# Antibody Fv designs against an Enterobacteriaceae helix-turn-helix domain-containing protein

Target sequence: MAASPDIIKNNLEAIWELPENERSQISVFKFILSRSSISRSSLNKVLKDLNDGGYINIHRGKLLNIKNLPLKY

Starting Fv, numbered sequentially along each chain: VH: QVHLEESGGGLVKPGGSLRLSCVASGFTFSDHFMSWIRQAPGKGLEWLSYIGRTGRFISNADSMKGRFTISRDNARSSLYLQVHSLRVEDTAVYYCARLDFFPETAVIVPRHWGQGTLVTVSS VL: QSALTQPPSASGTPGQRVTISCSGSSSDTGIQSVHWYQQLPGTAPKLLIYSNSNRPSGVPDRFSGSRSGTSASLAISGLRSEDEADYYCAALDSSGTYTVFGTGTKVTVL

A model of the two together, with the target as the first chain:
Amino acid sequence: MAASPDIIKNNLEAIWELPENERSQISVFKFILSRSSISRSSLNKVLKDLNDGGYINIHRGKLLNIKNLPLKY
Amino acid sequence: QVHLEESGGGLVKPGGSLRLSCVASGFTFSDHFMSWIRQAPGKGLEWLSYIGRTGRFISNADSMKGRFTISRDNARSSLYLQVHSLRVEDTAVYYCARLDFFPETAVIVPRHWGQGTLVTVSS
Amino acid sequence: QSALTQPPSASGTPGQRVTISCSGSSSDTGIQSVHWYQQLPGTAPKLLIYSNSNRPSGVPDRFSGSRSGTSASLAISGLRSEDEADYYCAALDSSGTYTVFGTGTKVTVL
């Protein structure tokens, strides 16, 4: 099983690859929890770390930007 | 009308290579995730790979093991699968599929499929 | 990677209801959002059900899907001869990254 940060990274990149009008309709949190078995607490921790590190920008649950998301986390 | 037409299959010896192509029409190709799925004769479906609309996101099955490479050319509305080091067990019909996004359930699933192109690996 | 388990075959007479099960290897694998495909002989698969129970436009309401626990089910009510086909379930693995298909069920109309 892939590590939790790798699961979250792959799903964030999948969200980013949707057209903007589709991306704007989804909560990052809901999207990742509904399609993977990652725990809510693990998801929260990794998203916070990525946001604090400047790799993503999430506002009111929506993914606004991804910057230099590393291939290895 | 959504149309996907695969090509590039054929007979090849073990160790050989092929490049499979899928030409899309009837929709905005660059708005969609695309996928390759294969089916060995008399067997079930096997997902191989999918690629996001810009090509930045790629997800590959373990069965590809670095021998298969998915790519897309949005200017030509085309999806590709480069297959190397072919083995007899790679014999299958290879399908190109367009994934649709269903916002109520937040899923991206293969919905529109081409007719497939047959790859036969035989010595 | 493991496949989702389906019975290899199912059968019924015209007008009957046929059900097909789909199960993962554990409660944490691939069963959260299950899709179903019909493959008529010699043709590409057709999406019948997405996200457990939703029918895309153009799919008759005699096809229905459900999920309970680690298992999903496709039901075909009012069975017709044109329903004779192979049926596959599909889901994402527990990472949400890889698609896994079921082993397939051949439905025969007697």

All structures and outcomes here are computed predictions, and none rests on a binding measurement.

## Design 1

The starting Fv, which serves as the template, is changed by heavy-chain R53Q and R56L. What follows for predicted binding is a large impairment.

In the template, heavy-chain Arg53 hydrogen-bonds with target Glu17 and lies against Pro19, while heavy-chain Arg56 skims target Glu13, Trp16 and Glu17. The variant cannot be placed reliably. Removing positive charge from CDR-H2 beside these glutamates is a plausible cause.

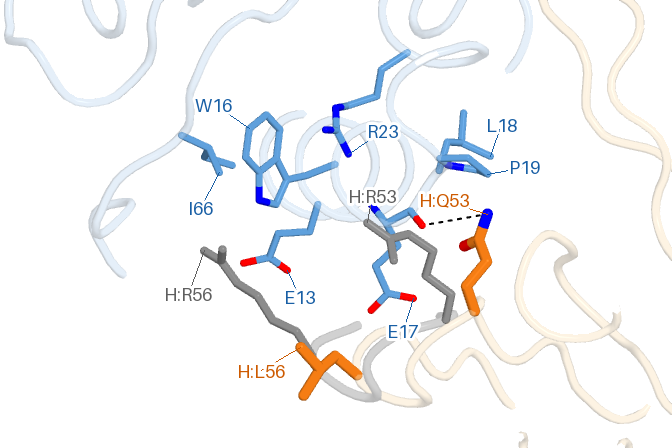
Heavy-chain R53Q and R56L near target Glu13, Glu17 and Pro19, with old side chains gray, new ones orange and target residues blue. The close-ups each come from a single predicted structure, whose polar contacts are dashed; some don't hold up in repeat predictions, and the text doesn't count them.

## Design 2

With heavy-chain R53F, G55D and I108W and light-chain G96E, predicted target engagement is sharply reduced relative to the template.

No dependable pose emerges. Phenylalanine lacks the side-chain donors that heavy-chain Arg53 offers target Glu17. Tryptophan adds bulk where heavy-chain Ile108 meets target Leu18 and Phe31, and glutamate replaces a light-chain glycine whose backbone bonds to target Arg35. Any of these could contribute.

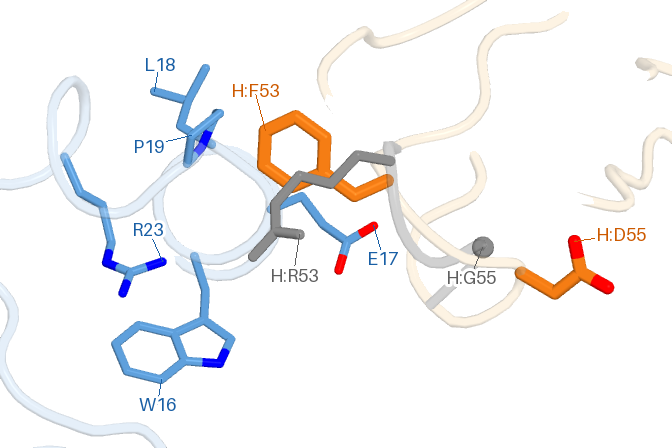
Heavy-chain R53F and G55D, laid onto the template's pose, near target Glu17, Pro19 and Arg23.

## Design 3

Against the target, heavy-chain E104T and I108V make for a much worse predicted binder.

Heavy-chain Glu104 only grazes target Lys30, though their opposite charges may help. Valine shortens the side chain that rests on target Leu18 and Phe31, possibly leaving that hydrophobic patch underfilled. The variant's placement is too uncertain to check either idea.

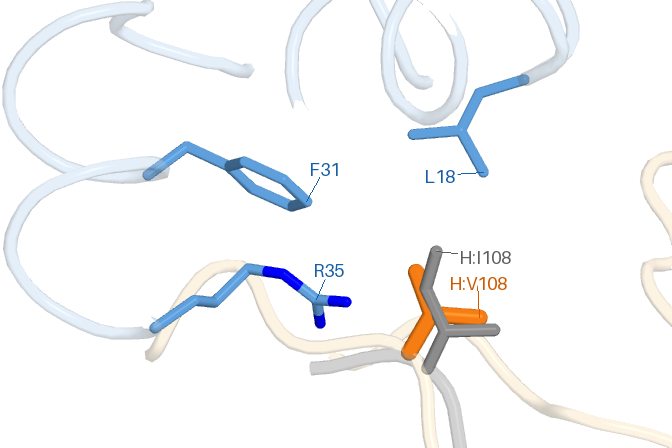
Heavy-chain I108V beside target Leu18, Phe31 and Arg35.

## Design 4

The modelled interaction made by the heavy-chain P103V, light-chain L92N variant keeps about the strength of the template.

Heavy-chain Val103 settles against target Gln25, which proline only brushes, and heavy-chain Ala106 gains contact with target Lys30. Light-chain Asn92 touches target Arg35 as leucine does. The added contact brings no clear benefit, and the template stays.

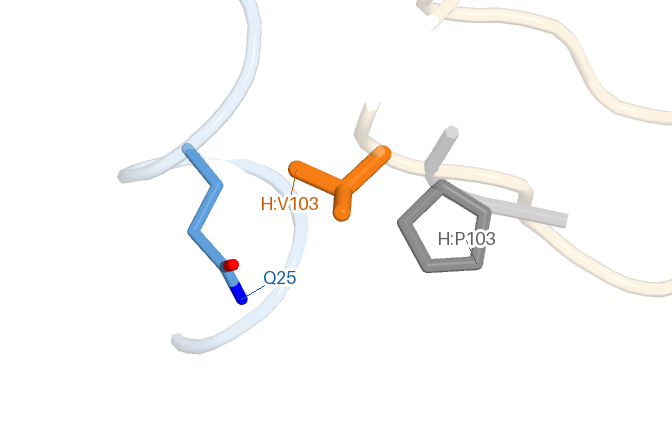
Heavy-chain P103V beside target Gln25.

## Design 5

The binder is changed by heavy-chain F33Y, T54P and P103G and light-chain G96S. Predicted binding is heavily impaired.

The complex is left unresolved. Heavy-chain Thr54 hydrogen-bonds to target Glu17 through backbone and side chain, and proline has neither an amide hydrogen nor a hydroxyl to donate. Tyrosine also adds a polar group where heavy-chain Phe33 covers target Ala14, Glu17 and Leu18. The other mutations may alter loop shape, so the cause remains open.

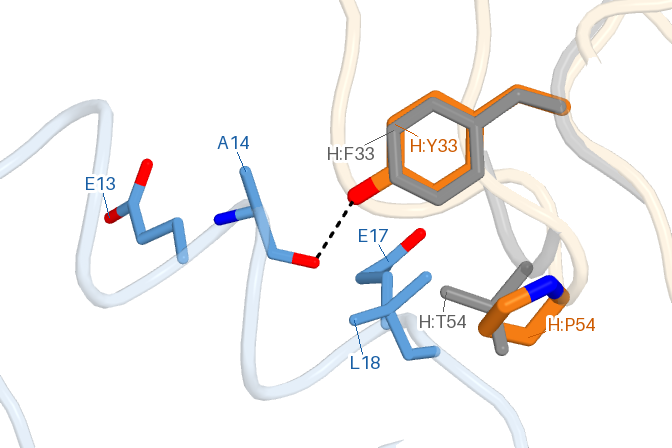
Heavy-chain F33Y and T54P near target Ala14, Glu17 and Leu18.

## Design 6

With heavy-chain F57W and light-chain T97V, predicted engagement is improved relative to the template.

Heavy-chain Trp57 keeps phenylalanine's footprint on target Asn10, Glu13, Ala14 and Glu17 and adds hydrogen bonds to Asn10, consistent with indole's ability to donate one. Light-chain Val97, like threonine, only skims target Asn10, and heavy-chain Phe101 loses target Leu18. The new bonding may help, although neither mutation is tested alone. Both enter the template.

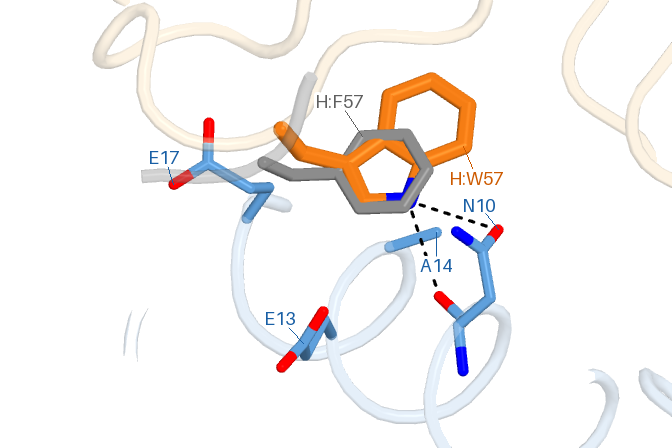
Heavy-chain F57W beside target Asn10, Glu13, Ala14 and Glu17.

## Design 7

Heavy-chain G55D and light-chain Q32K make for a better predicted binder.

Light-chain Gln32 simply rests against target Ser34. Lysine also reaches Ser36 and hydrogen-bonds to the backbone of target Leu33 and Ser36, near a helix end where exposed carbonyls suit a positive group. Heavy-chain Asp55 makes no lasting contact, and heavy-chain Thr54 lies less closely against target Glu17. The lysine seems the likelier contributor, and both mutations carry forward.

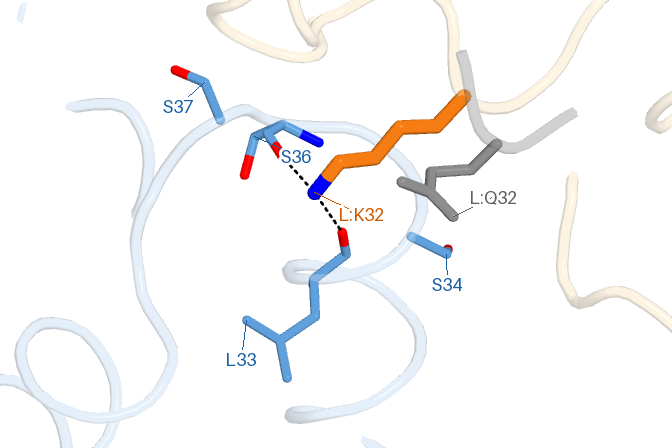
Light-chain Q32K beside target Leu33, Ser34 and Ser36.

## Design 8

The modelled interaction made by the heavy-chain W57R, P103T variant loses much strength against the template.

Heavy-chain Trp57 lies across target Glu13, Ala14 and Glu17 and bonds to the Asn10 backbone, whereas heavy-chain Pro103 hardly reaches target Gln25. The variant finds no trustworthy pose. Arginine would complement the glutamates' charge, but a flat ring may matter more on this stretch of helix.

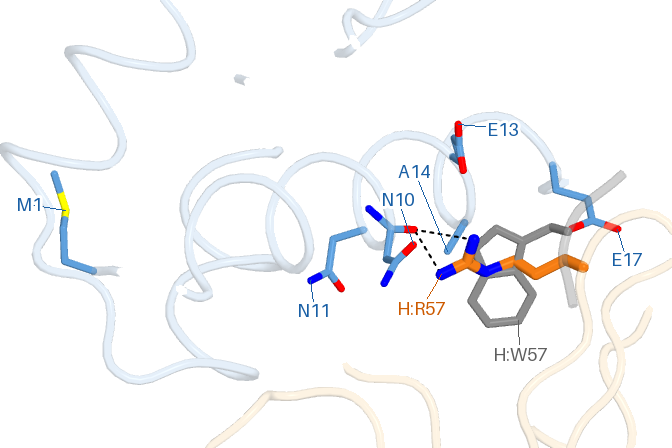
Heavy-chain W57R near target Asn10, Glu13, Ala14 and Glu17.

## Design 9

The binder is changed by heavy-chain D55I, R56Y and W57F. What follows is an impairment of predicted binding.

Heavy-chain Phe57 still covers target Glu13, Ala14 and Glu17 but lacks the bond to Asn10. Heavy-chain Tyr56 trades arginine's faint contact with target Glu17 for an equally faint one with Tyr73, giving up positive charge. Heavy-chain Ile55 stays clear of the target, as aspartate does, and heavy-chain Ile108 loses target Phe31. These losses cannot be weighed separately.

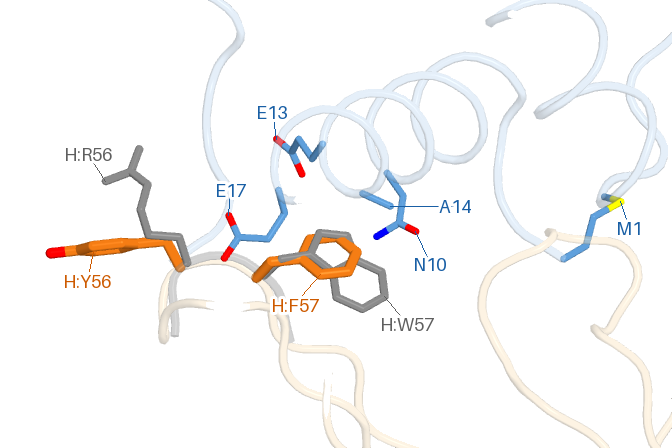
Heavy-chain W57F and R56Y near target Asn10, Glu13 and Glu17.

## Design 10

With heavy-chain D55G, W57F and A106L and light-chain D28N, predicted engagement is improved relative to the template.

The bond from heavy-chain Trp57 to target Asn10 is lost, but the backbones of heavy-chain Gly55 and Phe57 now hydrogen-bond to target Glu17, and heavy-chain Arg56 forms a salt bridge with target Glu13. Glycine may let the loop close around the glutamate.

Where alanine makes only marginal contact, heavy-chain Leu106 presses against target Lys30 and Phe31, and its backbone bonds to Arg35. Heavy-chain Asp31 picks up target Pro19, light-chain Ser94 loses a bond to target Ser37, and light-chain position 28 stays off the interface. All four mutations carry forward. Phe57 also appears in design 9, so its effect probably depends on its companions.

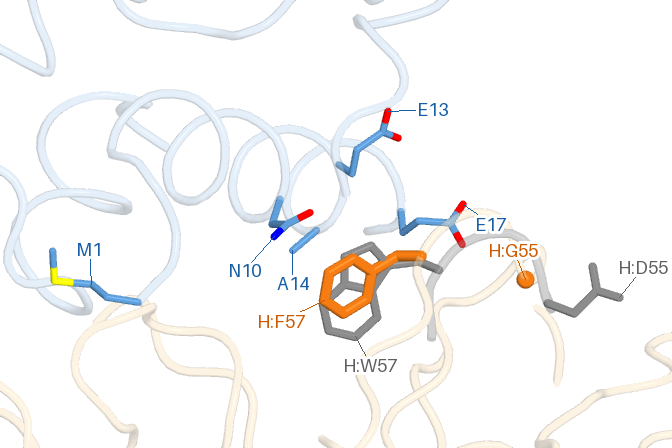
Heavy-chain W57F and D55G near target Asn10, Glu13, Ala14 and Glu17.

## Design 11

Heavy-chain H32Y, R56K and P103V make for a worse predicted binder.

In this template, heavy-chain Arg56 pairs with target Glu13 and bonds to Glu17 and the Lys67 backbone. Lysine keeps the charge yet only grazes Glu17, suggesting that arginine's branched hydrogen-bonding group matters. Heavy-chain Phe57 also loses its bond to target Glu17. Heavy-chain Val103 again meets target Gln25, while heavy-chain position 32 makes no stable contact either way.

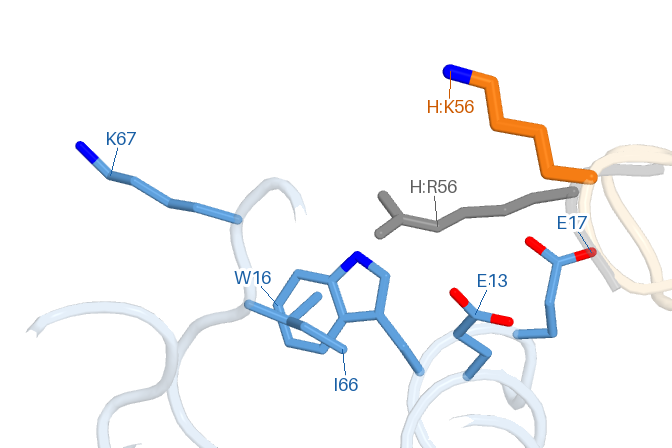
Heavy-chain R56K near target Glu13, Glu17 and Lys67.

## Design 12

The modelled interaction of the variant with heavy-chain R56S and F57W and light-chain K32T loses strength against the template.

Heavy-chain Trp57 regains target Asn10, and light-chain Ser95 touches target Ile7. Heavy-chain Ser56 bonds to target Glu17 but gives up Glu13 and Lys67, and heavy-chain Gly55 releases Glu17. Light-chain Thr32 contacts target Arg35 instead of bonding to the Leu33 and Ser36 backbone. The gains apparently fail to offset losing the long, basic side chains.

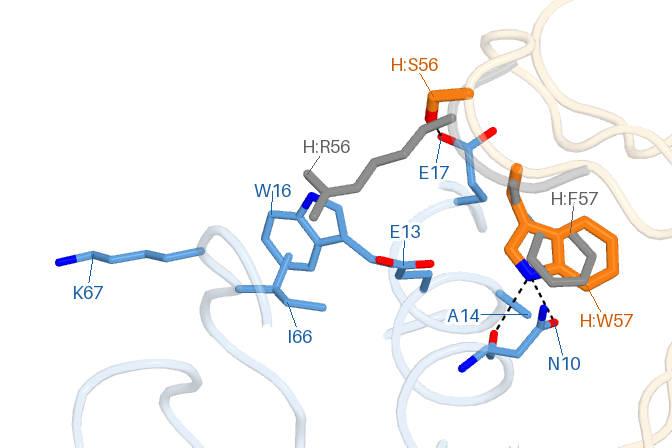
Heavy-chain F57W and R56S near target Asn10, Glu13, Glu17 and Lys67.

## Design 13

The binder is changed by heavy-chain T54Q, F57L and F101V and light-chain S95D. Predicted binding is severely impaired.

No reliable arrangement is found. The mutations remove the heavy-chain Thr54 hydroxyl at target Glu17, the heavy-chain Phe57 ring over target Ala14, and the heavy-chain Phe101 ring against target Leu18, Glu22 and Ile26. They also place a charge where light-chain Ser95 bonds to target Asn11. With so much disturbed, no single cause stands out.

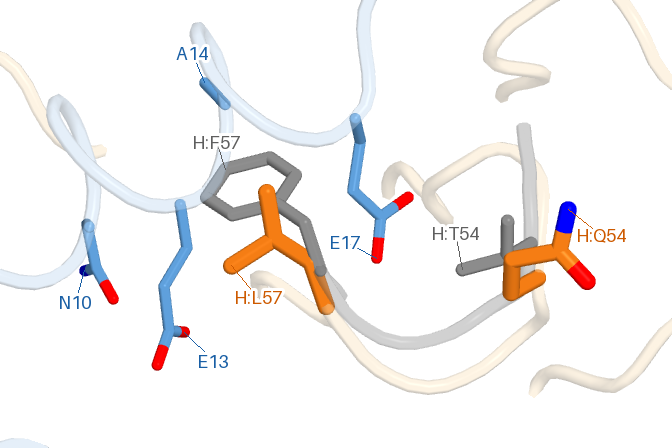
Heavy-chain F57L and T54Q near target Glu13, Ala14 and Glu17.

## Design 14

With heavy-chain P103V and I108F and light-chain Y98K, predicted engagement is improved relative to the template.

Heavy-chain Phe108 meets target Leu18 and Phe31, as isoleucine does, and heavy-chain Phe101 now reaches Phe31 too, suggesting a better-filled aromatic cluster. Heavy-chain Val103 contacts target Gln25, but it does so in designs 4 and 11 without an overall gain.

Light-chain position 98 stays off the target, while light-chain Val97 gains target Asn11. Heavy-chain Asp31 loses target Pro19, and heavy-chain Arg53 sheds some contact with target Glu17 and Leu18. All three mutations join the template.

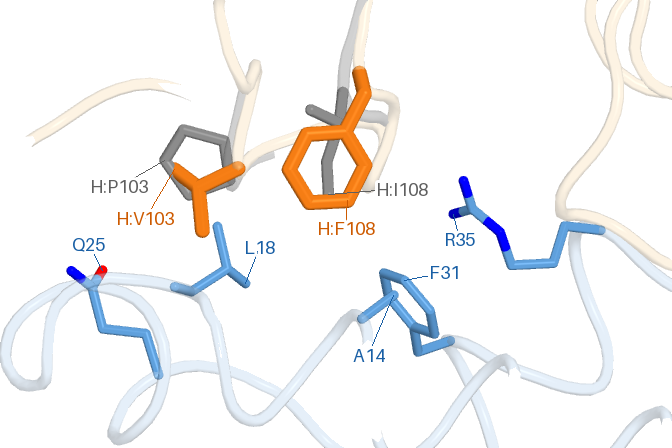
Heavy-chain I108F and P103V near target Leu18, Gln25 and Phe31.

## Design 15

Heavy-chain R53G, R56S and V103I and light-chain S95P make for a far worse predicted binder.

Heavy-chain Gly53 and Ser56 make only backbone bonds to target Glu17, losing the arginines' contacts with Glu13, Trp16, Leu18, Pro19 and Lys67. Heavy-chain Ile103 adds target Ile26, and light-chain Pro95 exchanges a bond to target Asn11 for contact with Ile7. Heavy-chain Gly55 and light-chain Ser94 also lose hydrogen bonds. Scattered new packing does not appear to replace this polar network.

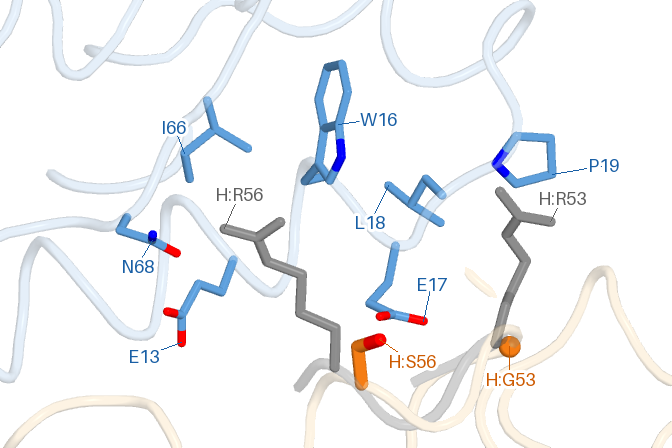
Heavy-chain R56S and R53G near target Glu13, Trp16, Glu17 and Pro19.

## Design 16

The modelled interaction made by the heavy-chain R53S, F57E, L106F variant loses considerable strength against the template.

Heavy-chain Phe106 reproduces leucine's contacts with target Ile26, Lys30, Phe31 and Arg35, so the larger changes lie in CDR-H2. Heavy-chain Ser53 still bonds to the target Glu17 backbone but loses Leu18 and Pro19. Heavy-chain Glu57 puts negative charge against target Glu13 and Glu17, where repulsion is likely. Heavy-chain Gly55 loses its Glu17 bond, and heavy-chain Phe33 loses target Leu18.

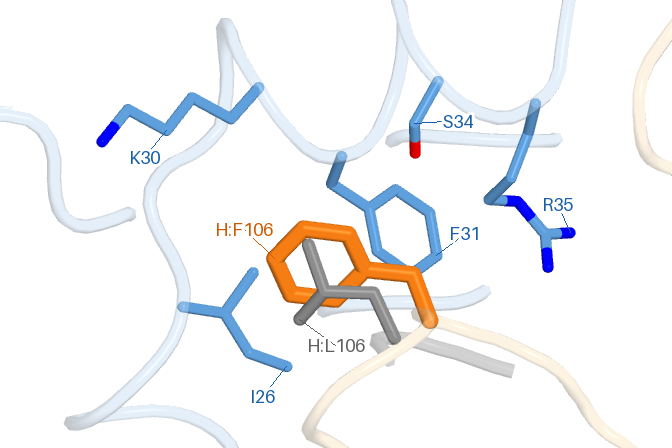
Heavy-chain L106F beside target Ile26, Lys30, Phe31 and Arg35.

## What the predictions favor

Design 14 is the best overall, with a confidently modelled interface and far better predicted binding than the start. It carries heavy-chain P103V, A106L and I108F and light-chain D28N, Q32K, T97V and Y98K.

Final sequence: VH: QVHLEESGGGLVKPGGSLRLSCVASGFTFSDHFMSWIRQAPGKGLEWLSYIGRTGRFISNADSMKGRFTISRDNARSSLYLQVHSLRVEDTAVYYCARLDFFVETLVFVPRHWGQGTLVTVSS VL: QSALTQPPSASGTPGQRVTISCSGSSSNTGIKSVHWYQQLPGTAPKLLIYSNSNRPSGVPDRFSGSRSGTSASLAISGLRSEDEADYYCAALDSSGVKTVFGTGTKVTVL

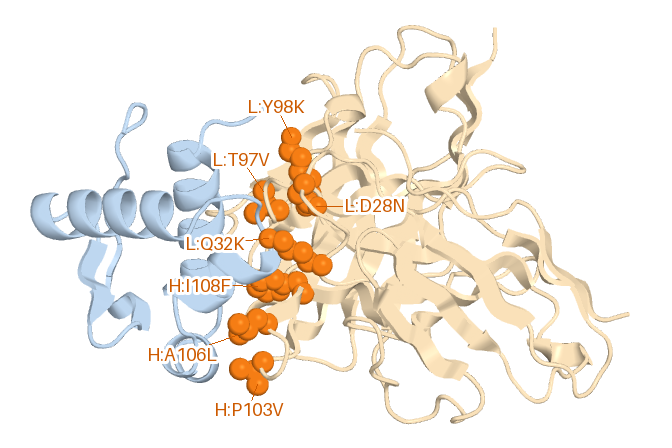
The final complex, with the target pale blue, the binder pale orange and side chains that differ from the start as orange spheres.

Every design combines mutations, so preferences at single positions are inferences. Around target Glu13 and Glu17, the predictions favor a basic CDR-H2 rich in hydrogen-bond donors: heavy-chain Arg53, Thr54, Gly55 and Arg56. Every design replacing either arginine or the threonine fares worse, although aspartate is tolerated at 55. Heavy-chain position 57 appears to need an aromatic ring, with phenylalanine and tryptophan each serving in a suitable context, while heavy-chain Phe33 covers target Ala14 and Leu18.

Target Leu18, Ile26 and Phe31 favor substantial hydrophobic side chains, supplied by heavy-chain Phe101, Leu106 and Phe108. Size alone is no guide, since both valine and tryptophan at 108 occur in much poorer designs. Heavy-chain Val103 adds an edge contact of uncertain value.

From target Leu33 to Ser37, the predictions favor backbone hydrogen bonds from light-chain Lys32, Ser94 and Gly96, with light-chain Ser95 bonding to target Asn11 nearby. They argue against replacing light-chain Ser95 or Gly96, putting a non-aromatic or acidic residue at heavy-chain 57, or stripping the CDR-H2 arginines, even by a swap to lysine at 56.